A lone tryptophan sits in a loop of the site considered here, among helices that carry both charged and nonpolar side chains. The target is a protein from the leotiomyceta fungi, annotated as a Tat pathway signal sequence, and the binder is a 118-residue nanobody.

Target sequence: MSPYAGGPSDEVDDAWHTLMSSISVRVTQEELEHNGNHRESVALPVGGGNMVWLGVFHQLHCLKMIRQMNYRDHYFSNQTEKAAKDMEVHINHCIEQLRQAVMCQPDTSFTTFVWTHSDPKPVLDVRRFERKCVDWSYFMEGVSSRVVSFEEVDELVNPYFNSTPKNA

Starting nanobody: QVQLVESGGGLVQAGGSLRLSCVVSGSSVRLSNMGWYRQAPGKQRELVAAISSGGSTKYVDSVKGRFTISKDNAKKTVYLQMNSLKPEDTADYFCNLEDKIFEYLDVWGQGTQVTVSS

Predicted structure:
């Protein structure tokens, strides 16, 4: 059983949290410009570089948010009405981002169907799923030295604000 | 579902001390950006102290040296130790959990009243 699948539980939430812990990474200005961006992203005050999210983690973040919205009475029941409304807008944006991503790199592997003795219509054969995938552990090894922790992101301060701290 | 419950308020003489507690409940909620706010009658809610997930703290000038924010990750609890209390500290005190980037949470407790008599 996938550790990411299922309804709300500490185990599933912890798995998603750990997966998302690599969402923020540091890159150089040169790398930022090479990636076709407009040469700017928030600068990291310590350790050099600029903060970005790799696209795959942005997409995974969107999946996590959509999953949590499916259980909104569990995850979002104590939100203000404004925060709940803002979340609906964010979820719609997440769905569109994922639609674009899926269509950008269409997976042409086959989903197949079988006959069973219990259903008059074809049944999807989930047991014969084959997909050529990146070795995720190896990919993460290549990313790990760049990760900006949740704690480090939480410490970022907008240099244009001379404000009383709310959540430092 | 994420809930914040404050406790520890009450009536205290000027110069006295109180410790407020904020217990956070909910599936796999980490203590991200936490803060204590206060609101006196007829005034706007103001930040008193904040603590980041990494433990960094900030205080409004009027409480520096008198108040200390801390947390216990194992108990999912954030504390506000209030020493050398003044009548000006009289207010409802509220706990807030906020994560605008990763979890999209902005959760408030119901508040606990602190009254400092002269």
């Amino acid at each position: 059983m996938s550790p990411y699948a299922g309804g709300p539980s500490d185990e599933v939430d912890d798995a998603w949290h750990t997966l998302m812990s690599s969402i923020s990474v540091r890159v150089t200005q040169e790398e930022l410009e090479h990636n076709g961006n407009h040469r700017e992203s928030v600068a990291l005050p310590v350790g050099g570089g600029n903060m970005v999210w790799l696209g795959v983690f942005h997409q995974l973040h969107c999946l996590k948010m959509i999953r949590q919205m499916n259980y909104r009475d569990h995850y979002f029941s104590n939100q203000t009405e404004k925060a709940a409304k803002d979340m609906e807008v964010h979820i719609n944006h997440c769905i569109e981002q994922l639609r674009q991503a899926v269509m950008c790199q269409p997976d042409t592997s086959f989903t197949t169907f079988v006959w069973t003795h219990s259903d008059p219509k074809p049944v999807l054969d989930v047991r014969r799923f084959e997909r050529k995938c990146v070795d995720w552990s190896y990919f993460m090894e290549g990313v790990s030295s760049r990760v900006v922790s949740f704690e480090e992101v939480d410490e970022l301060v907008n240099p244009y604000f001379n404000s009383t701290p709310k959540n430092a | 579902q994420v809930q914040l419950v404050e406790s520890g308020g009450g009536l205290v003489q000027a110069g006295g001390s109180l410790r407020l507690s904020c217990v956070v409940s909910g599936s796999s909620v980490r203590l991200s950006n936490m803060g204590w706010y206060r609101q006196a009658p007829g005034k706007q809610r103001e930040l008193v102290a904040a603590i980041s997930s990494g433990g960094s703290t900030k205080y409004v000038d009027s409480v520096k040296g008198r108040f200390t924010i801390s947390k216990d990750n194992a108990k999912k609890t954030v504390y506000l130790q209030m020493n050398s209390l003044k009548p000006e500290d009289t207010a409802d005190y509220f706990c807030n959990l906020e994560d605008k980037i990763f979890e999209y949470l902005d959760v408030w407790g119901q508040g606990t009243q602190v009254t400092v008599s002269s």

All structures and effects on binding described here are predicted by computation, not measured in a laboratory. Residues are numbered sequentially along each chain rather than by an antibody scheme. Each variant is made from the best design so far, its parent, and compared with it.

## Variant 1: S53G

Engineered into the starting nanobody, the CDR2 mutation S53G greatly tightens predicted binding. The start has no reliable placement on the target, whereas the variant settles with G53 just grazing target E151, D154 and E155. Glycine may relieve crowding there or permit a turn that serine disfavors. This variant becomes the parent.

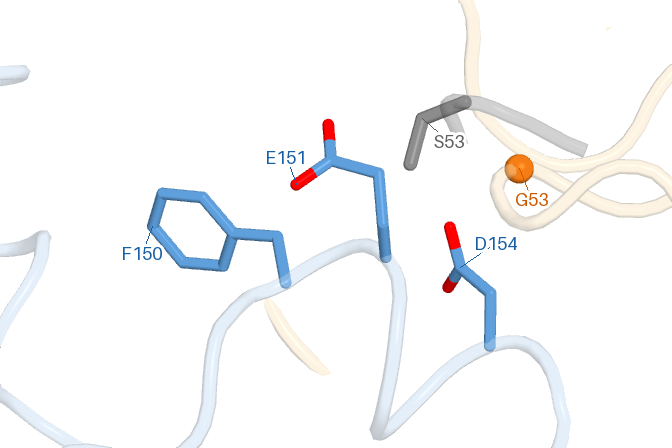
S53G, with the old side chain in gray, the new residue in orange, and target F150, E151 and D154 in blue. These views use one predicted model apiece and draw its polar contacts as dashes; the text counts only contacts that most of the models share.

## Variant 2: G54S

The G54S variant, set against the parent, is a weaker predicted binder. In CDR2, G54 hydrogen-bonds through its backbone to target E155. Serine also bonds to E155 and rests against target E151, but binder G55 loses its own backbone bond to E155, which suggests that the side chain disturbs the loop. Glycine stays.

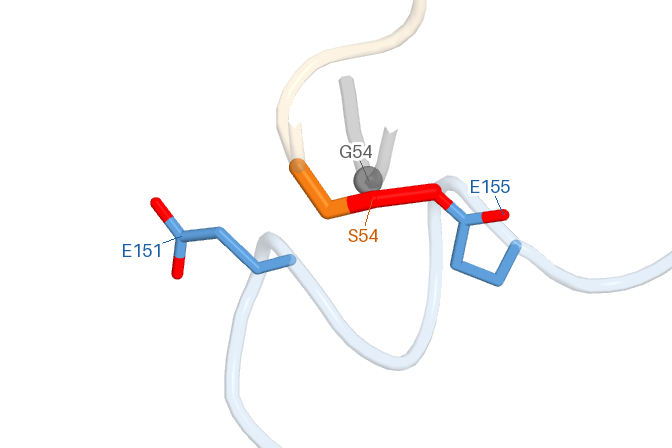
G54S beside target E151 and E155.

## Variant 3: L105D

L105D, in CDR3, is predicted to render the nanobody far less potent at binding. Leucine lightly brushes target Y75, F76 and Q79; with aspartate, no dependable complex emerges. Placing a charge beside these aromatic rings probably costs hydration with little in return. The mutation is dropped.

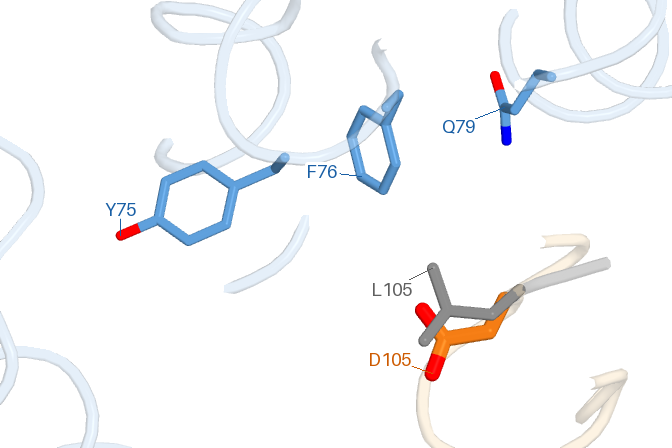
L105D beside target Y75, F76 and Q79.

## Variant 4: S28G

Introduced into CDR1, S28G roughly preserves modelled binding. Serine lies against target D13 and hydrogen-bonds to the backbone and side chain of D14, while glycine merely grazes D13. Those bonds appear to be worth little, perhaps because water replaces them readily. The parent is unchanged.

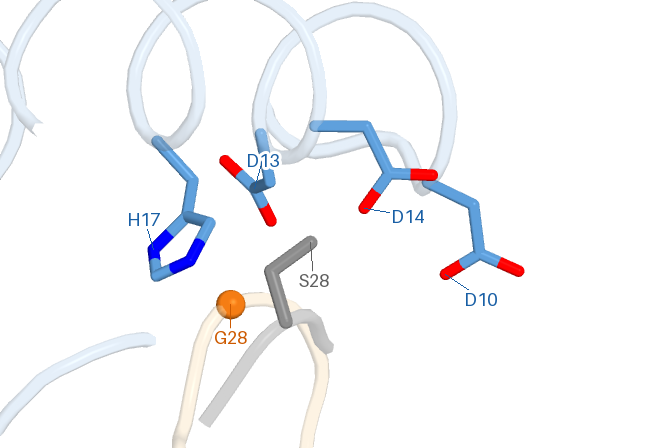
S28G with target D10, D13, D14 and H17.

## Variant 5: R30F and E103V

The variant combining R30F and E103V is a far weaker predicted binder. In the parent, R30 of CDR1 leans on target F150 and forms a salt bridge with D154, while E103 of CDR3 pairs with target K64. Neither replacement can form a salt bridge, and the nanobody has no clear placement. The two effects cannot be separated, and both mutations are discarded.

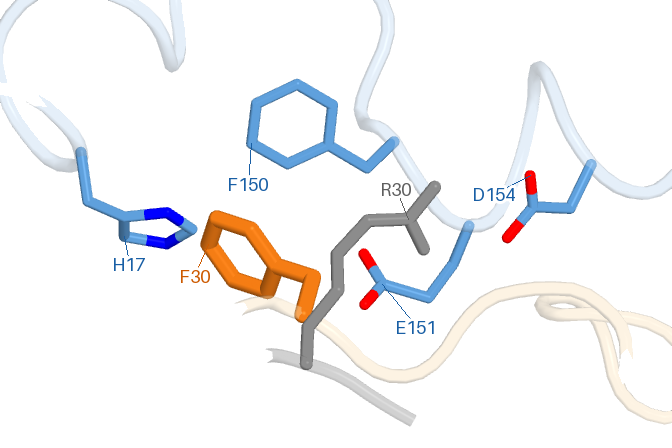
R30F, laid onto the parent's pose, with target H17, F150, E151 and D154.

## Variant 6: N33Y and E103Y

Together, N33Y and E103Y are expected to make binding much weaker. N33, in CDR1, only skims target D154, and binder E103 supplies the salt bridge to target K64. With two tyrosines, the binding geometry becomes uncertain. Lost charge pairing, added bulk or both could be responsible, and neither mutation is kept.

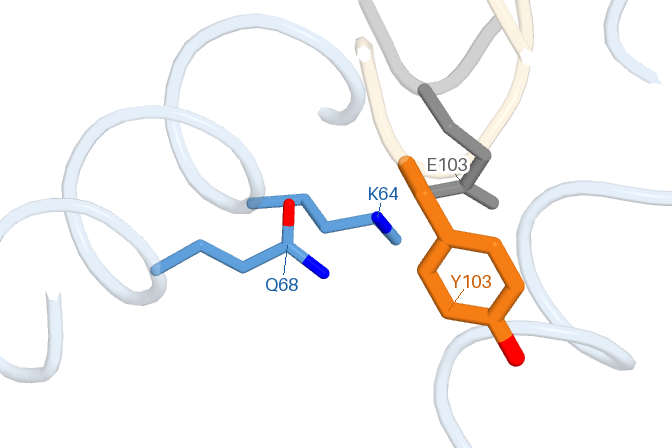
E103Y with target K64 and Q68.

## Variant 7: R30F and G55N

Built into the parent, R30F and G55N sharply loosen predicted binding. No reliable complex remains in place of one where R30 pairs with target D154 and the G55 backbone bonds to target E155. R30F is now common to two poor variants, but replacing a CDR2 glycine could be harmful by itself. The parent stands.

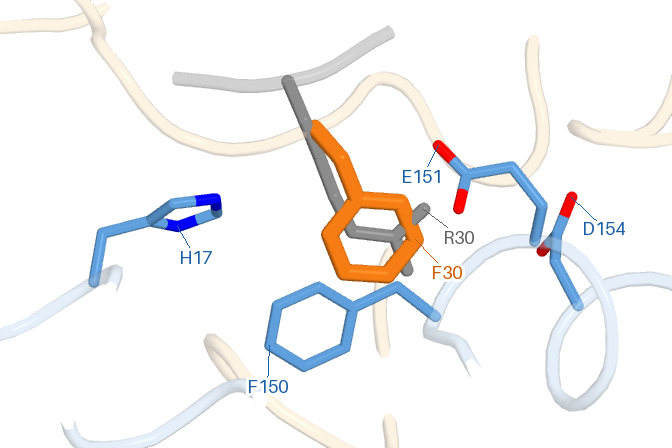
R30F with target H17, F150, E151 and D154.

## Variant 8: S32Y

Compared with the parent, the S32Y variant is computed to be a far weaker binder. This CDR1 serine makes only glancing contact with target D154, yet tyrosine leaves the nanobody without a convincing fit. There may be too little room for a ring. Serine is retained.

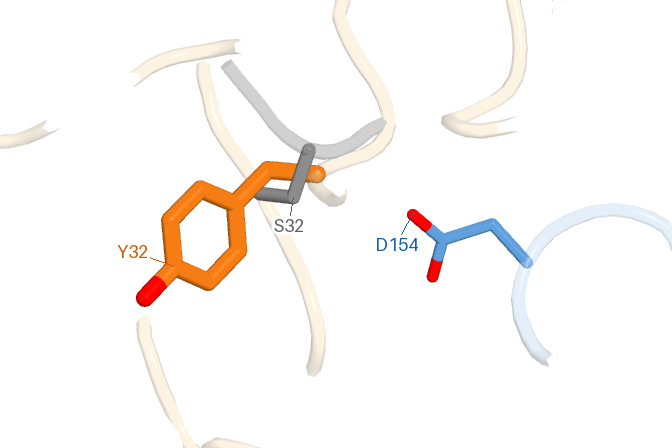
S32Y, overlaid on the parent's pose, near target D154.

## Variant 9: S52D

S52D is predicted to leave the nanobody much less able to bind. The CDR2 serine hydrogen-bonds to target E155, whereas the aspartate variant cannot be placed with confidence. Repulsion from the target carboxylates of D154 and E155 is a likely cause. The mutation is set aside.

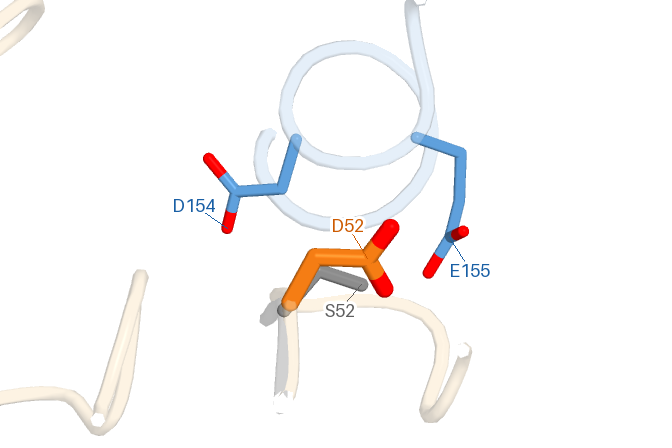
S52D, overlaid on the parent's pose, near target D154 and E155.

## Variant 10: S28F

Engineered into the parent, S28F tightens modelled binding. Phenylalanine gives up serine's hydrogen bonds to target D14, keeps contact with D13 and reaches H74 and Y75. Elsewhere, binder V2 gains a backbone bond to target S77, and binder Y104 loses its bond to target H90. Since glycine showed little need for serine's bonds, the new aromatic packing plausibly comes cheaply. This variant becomes the parent.

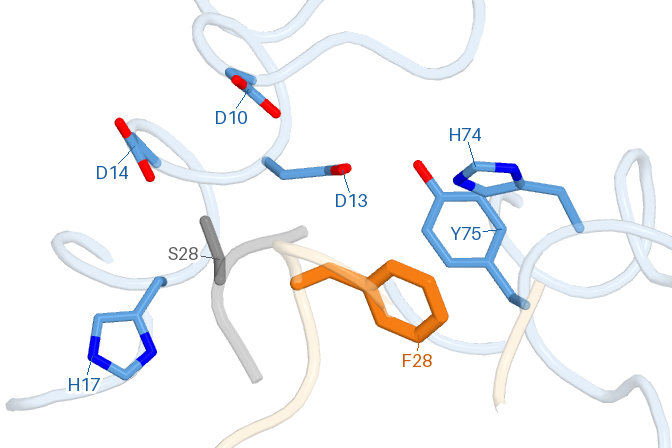
S28F with target D10, D13, D14, H17, H74 and Y75.

## Variant 11: S56T

The S56T variant, set against the parent, is an approximately equivalent predicted binder. Threonine conserves the hydroxyl at this CDR2 position and still hydrogen-bonds to target E155. Binder Y104 regains its bond to target H90, without evident benefit. The parent is unchanged.

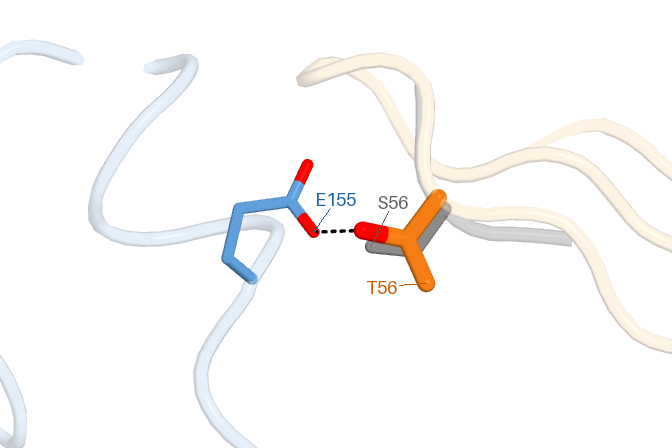
S56T beside target E155.

## Variant 12: N33E

N33E is expected to render the nanobody less potent at binding. Asparagine skims target D154, but glutamate finds no lasting partner, and the bond from binder V2 to target S77 disappears. The acidic target surface may repel the added charge. Asparagine stays.

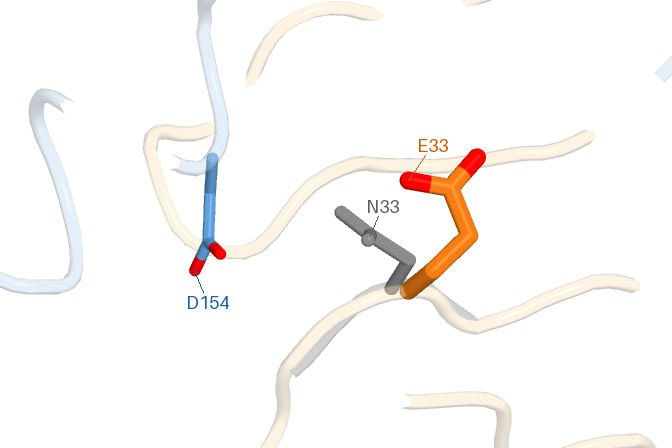
N33E near target D154.

## Variant 13: S52R and S56T

Introduced together, S52R and S56T strengthen predicted binding. Both parent serines hydrogen-bond to target E155. R52 instead lies against E155 and bonds to the target backbone at D154 and L156, while T56 keeps its bond to E155 and adds one through its backbone. Because S56T alone is neutral in the same parent, arginine probably drives the gain, although the two may cooperate. Both are carried forward.

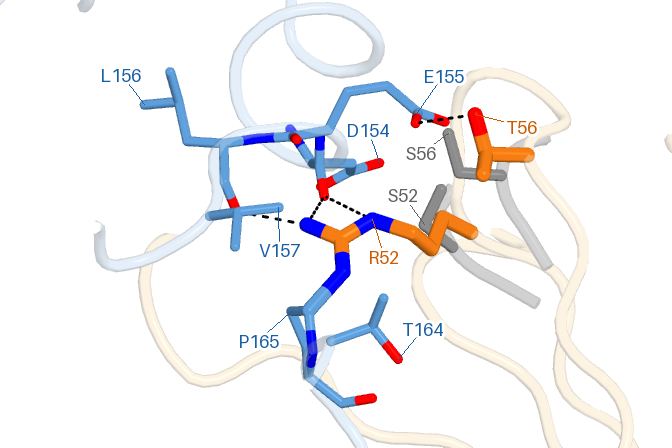
S52R and S56T with target D154, E155, L156, V157, T164 and P165.

## Variant 14: R52N

Against this parent, the R52N variant is a far weaker modelled binder. Asparagine hydrogen-bonds to target E155 but lacks arginine's bonds to the target backbone. Binder G54, G55 and T56 also lose their backbone bonds to E155, suggesting that the substitution shifts the whole turn. Arginine is retained.

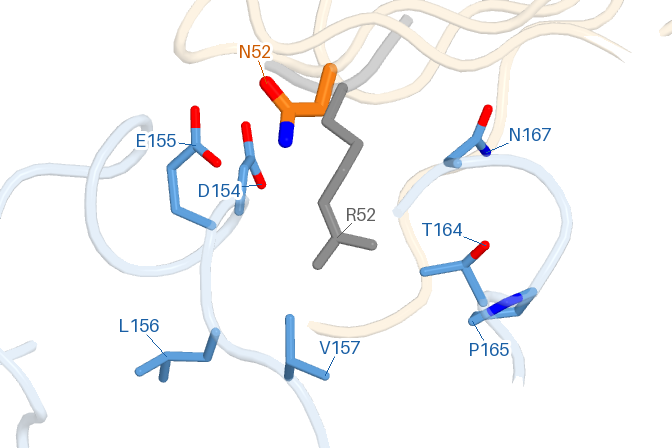
R52N with target D154, E155, L156, V157, T164, P165 and N167.

## Variant 15: K58N

K58N is predicted to leave the nanobody about equally potent at binding. The CDR2 lysine grazes target P165, and asparagine brushes S163, T164 and P165 just as lightly, as expected of a peripheral position. The mutation is not adopted.

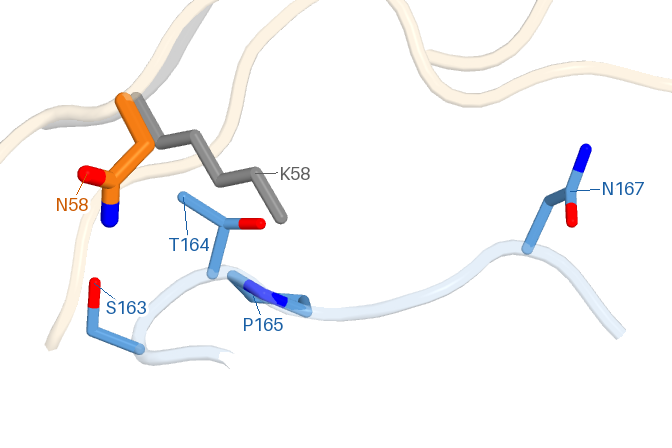
K58N with target S163, T164, P165 and N167.

## The resulting interface

The best design overall is variant 13, which carries S28F, S52R, S53G and S56T and is predicted to bind far better than the start.

Final nanobody: QVQLVESGGGLVQAGGSLRLSCVVSGSFVRLSNMGWYRQAPGKQRELVAAIRGGGTTKYVDSVKGRFTISKDNAKKTVYLQMNSLKPEDTADYFCNLEDKIFEYLDVWGQGTQVTVSS

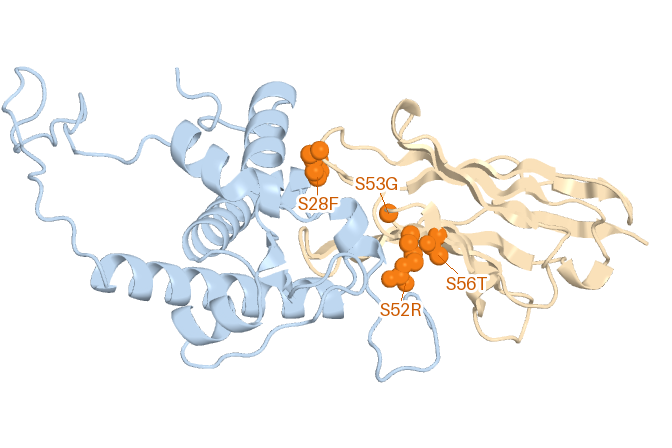
The final complex, with the target in pale blue, the binder in pale orange and side chains that differ from the start as orange spheres.

The predictions favor a binder whose CDR2 fits closely around target E155. That means glycines at positions 53 and 54, probably also at 55, a small hydroxyl side chain at 56, and an arginine at 52 to reach the target backbone. In CDR1, they favor an aromatic ring at 28, against target H74 and Y75.

The modelled interface also pairs binder R30 with target E151 and D154, and binder E103 with target K64. Both charges look worth keeping, though neither is mutated alone. CDR3 provides the main nonpolar contacts: I101 and F102 meet the target's loop tryptophan, W53, Y104 lies against target H61, M65, M87 and H90, and L105 rests on target F76. Of these binder positions, only 105 is tested.

The predictions disfavor acidic side chains at binder positions 33, 52 and 105, asparagine at 52, a bulky ring at 32, and even a small side chain at 54.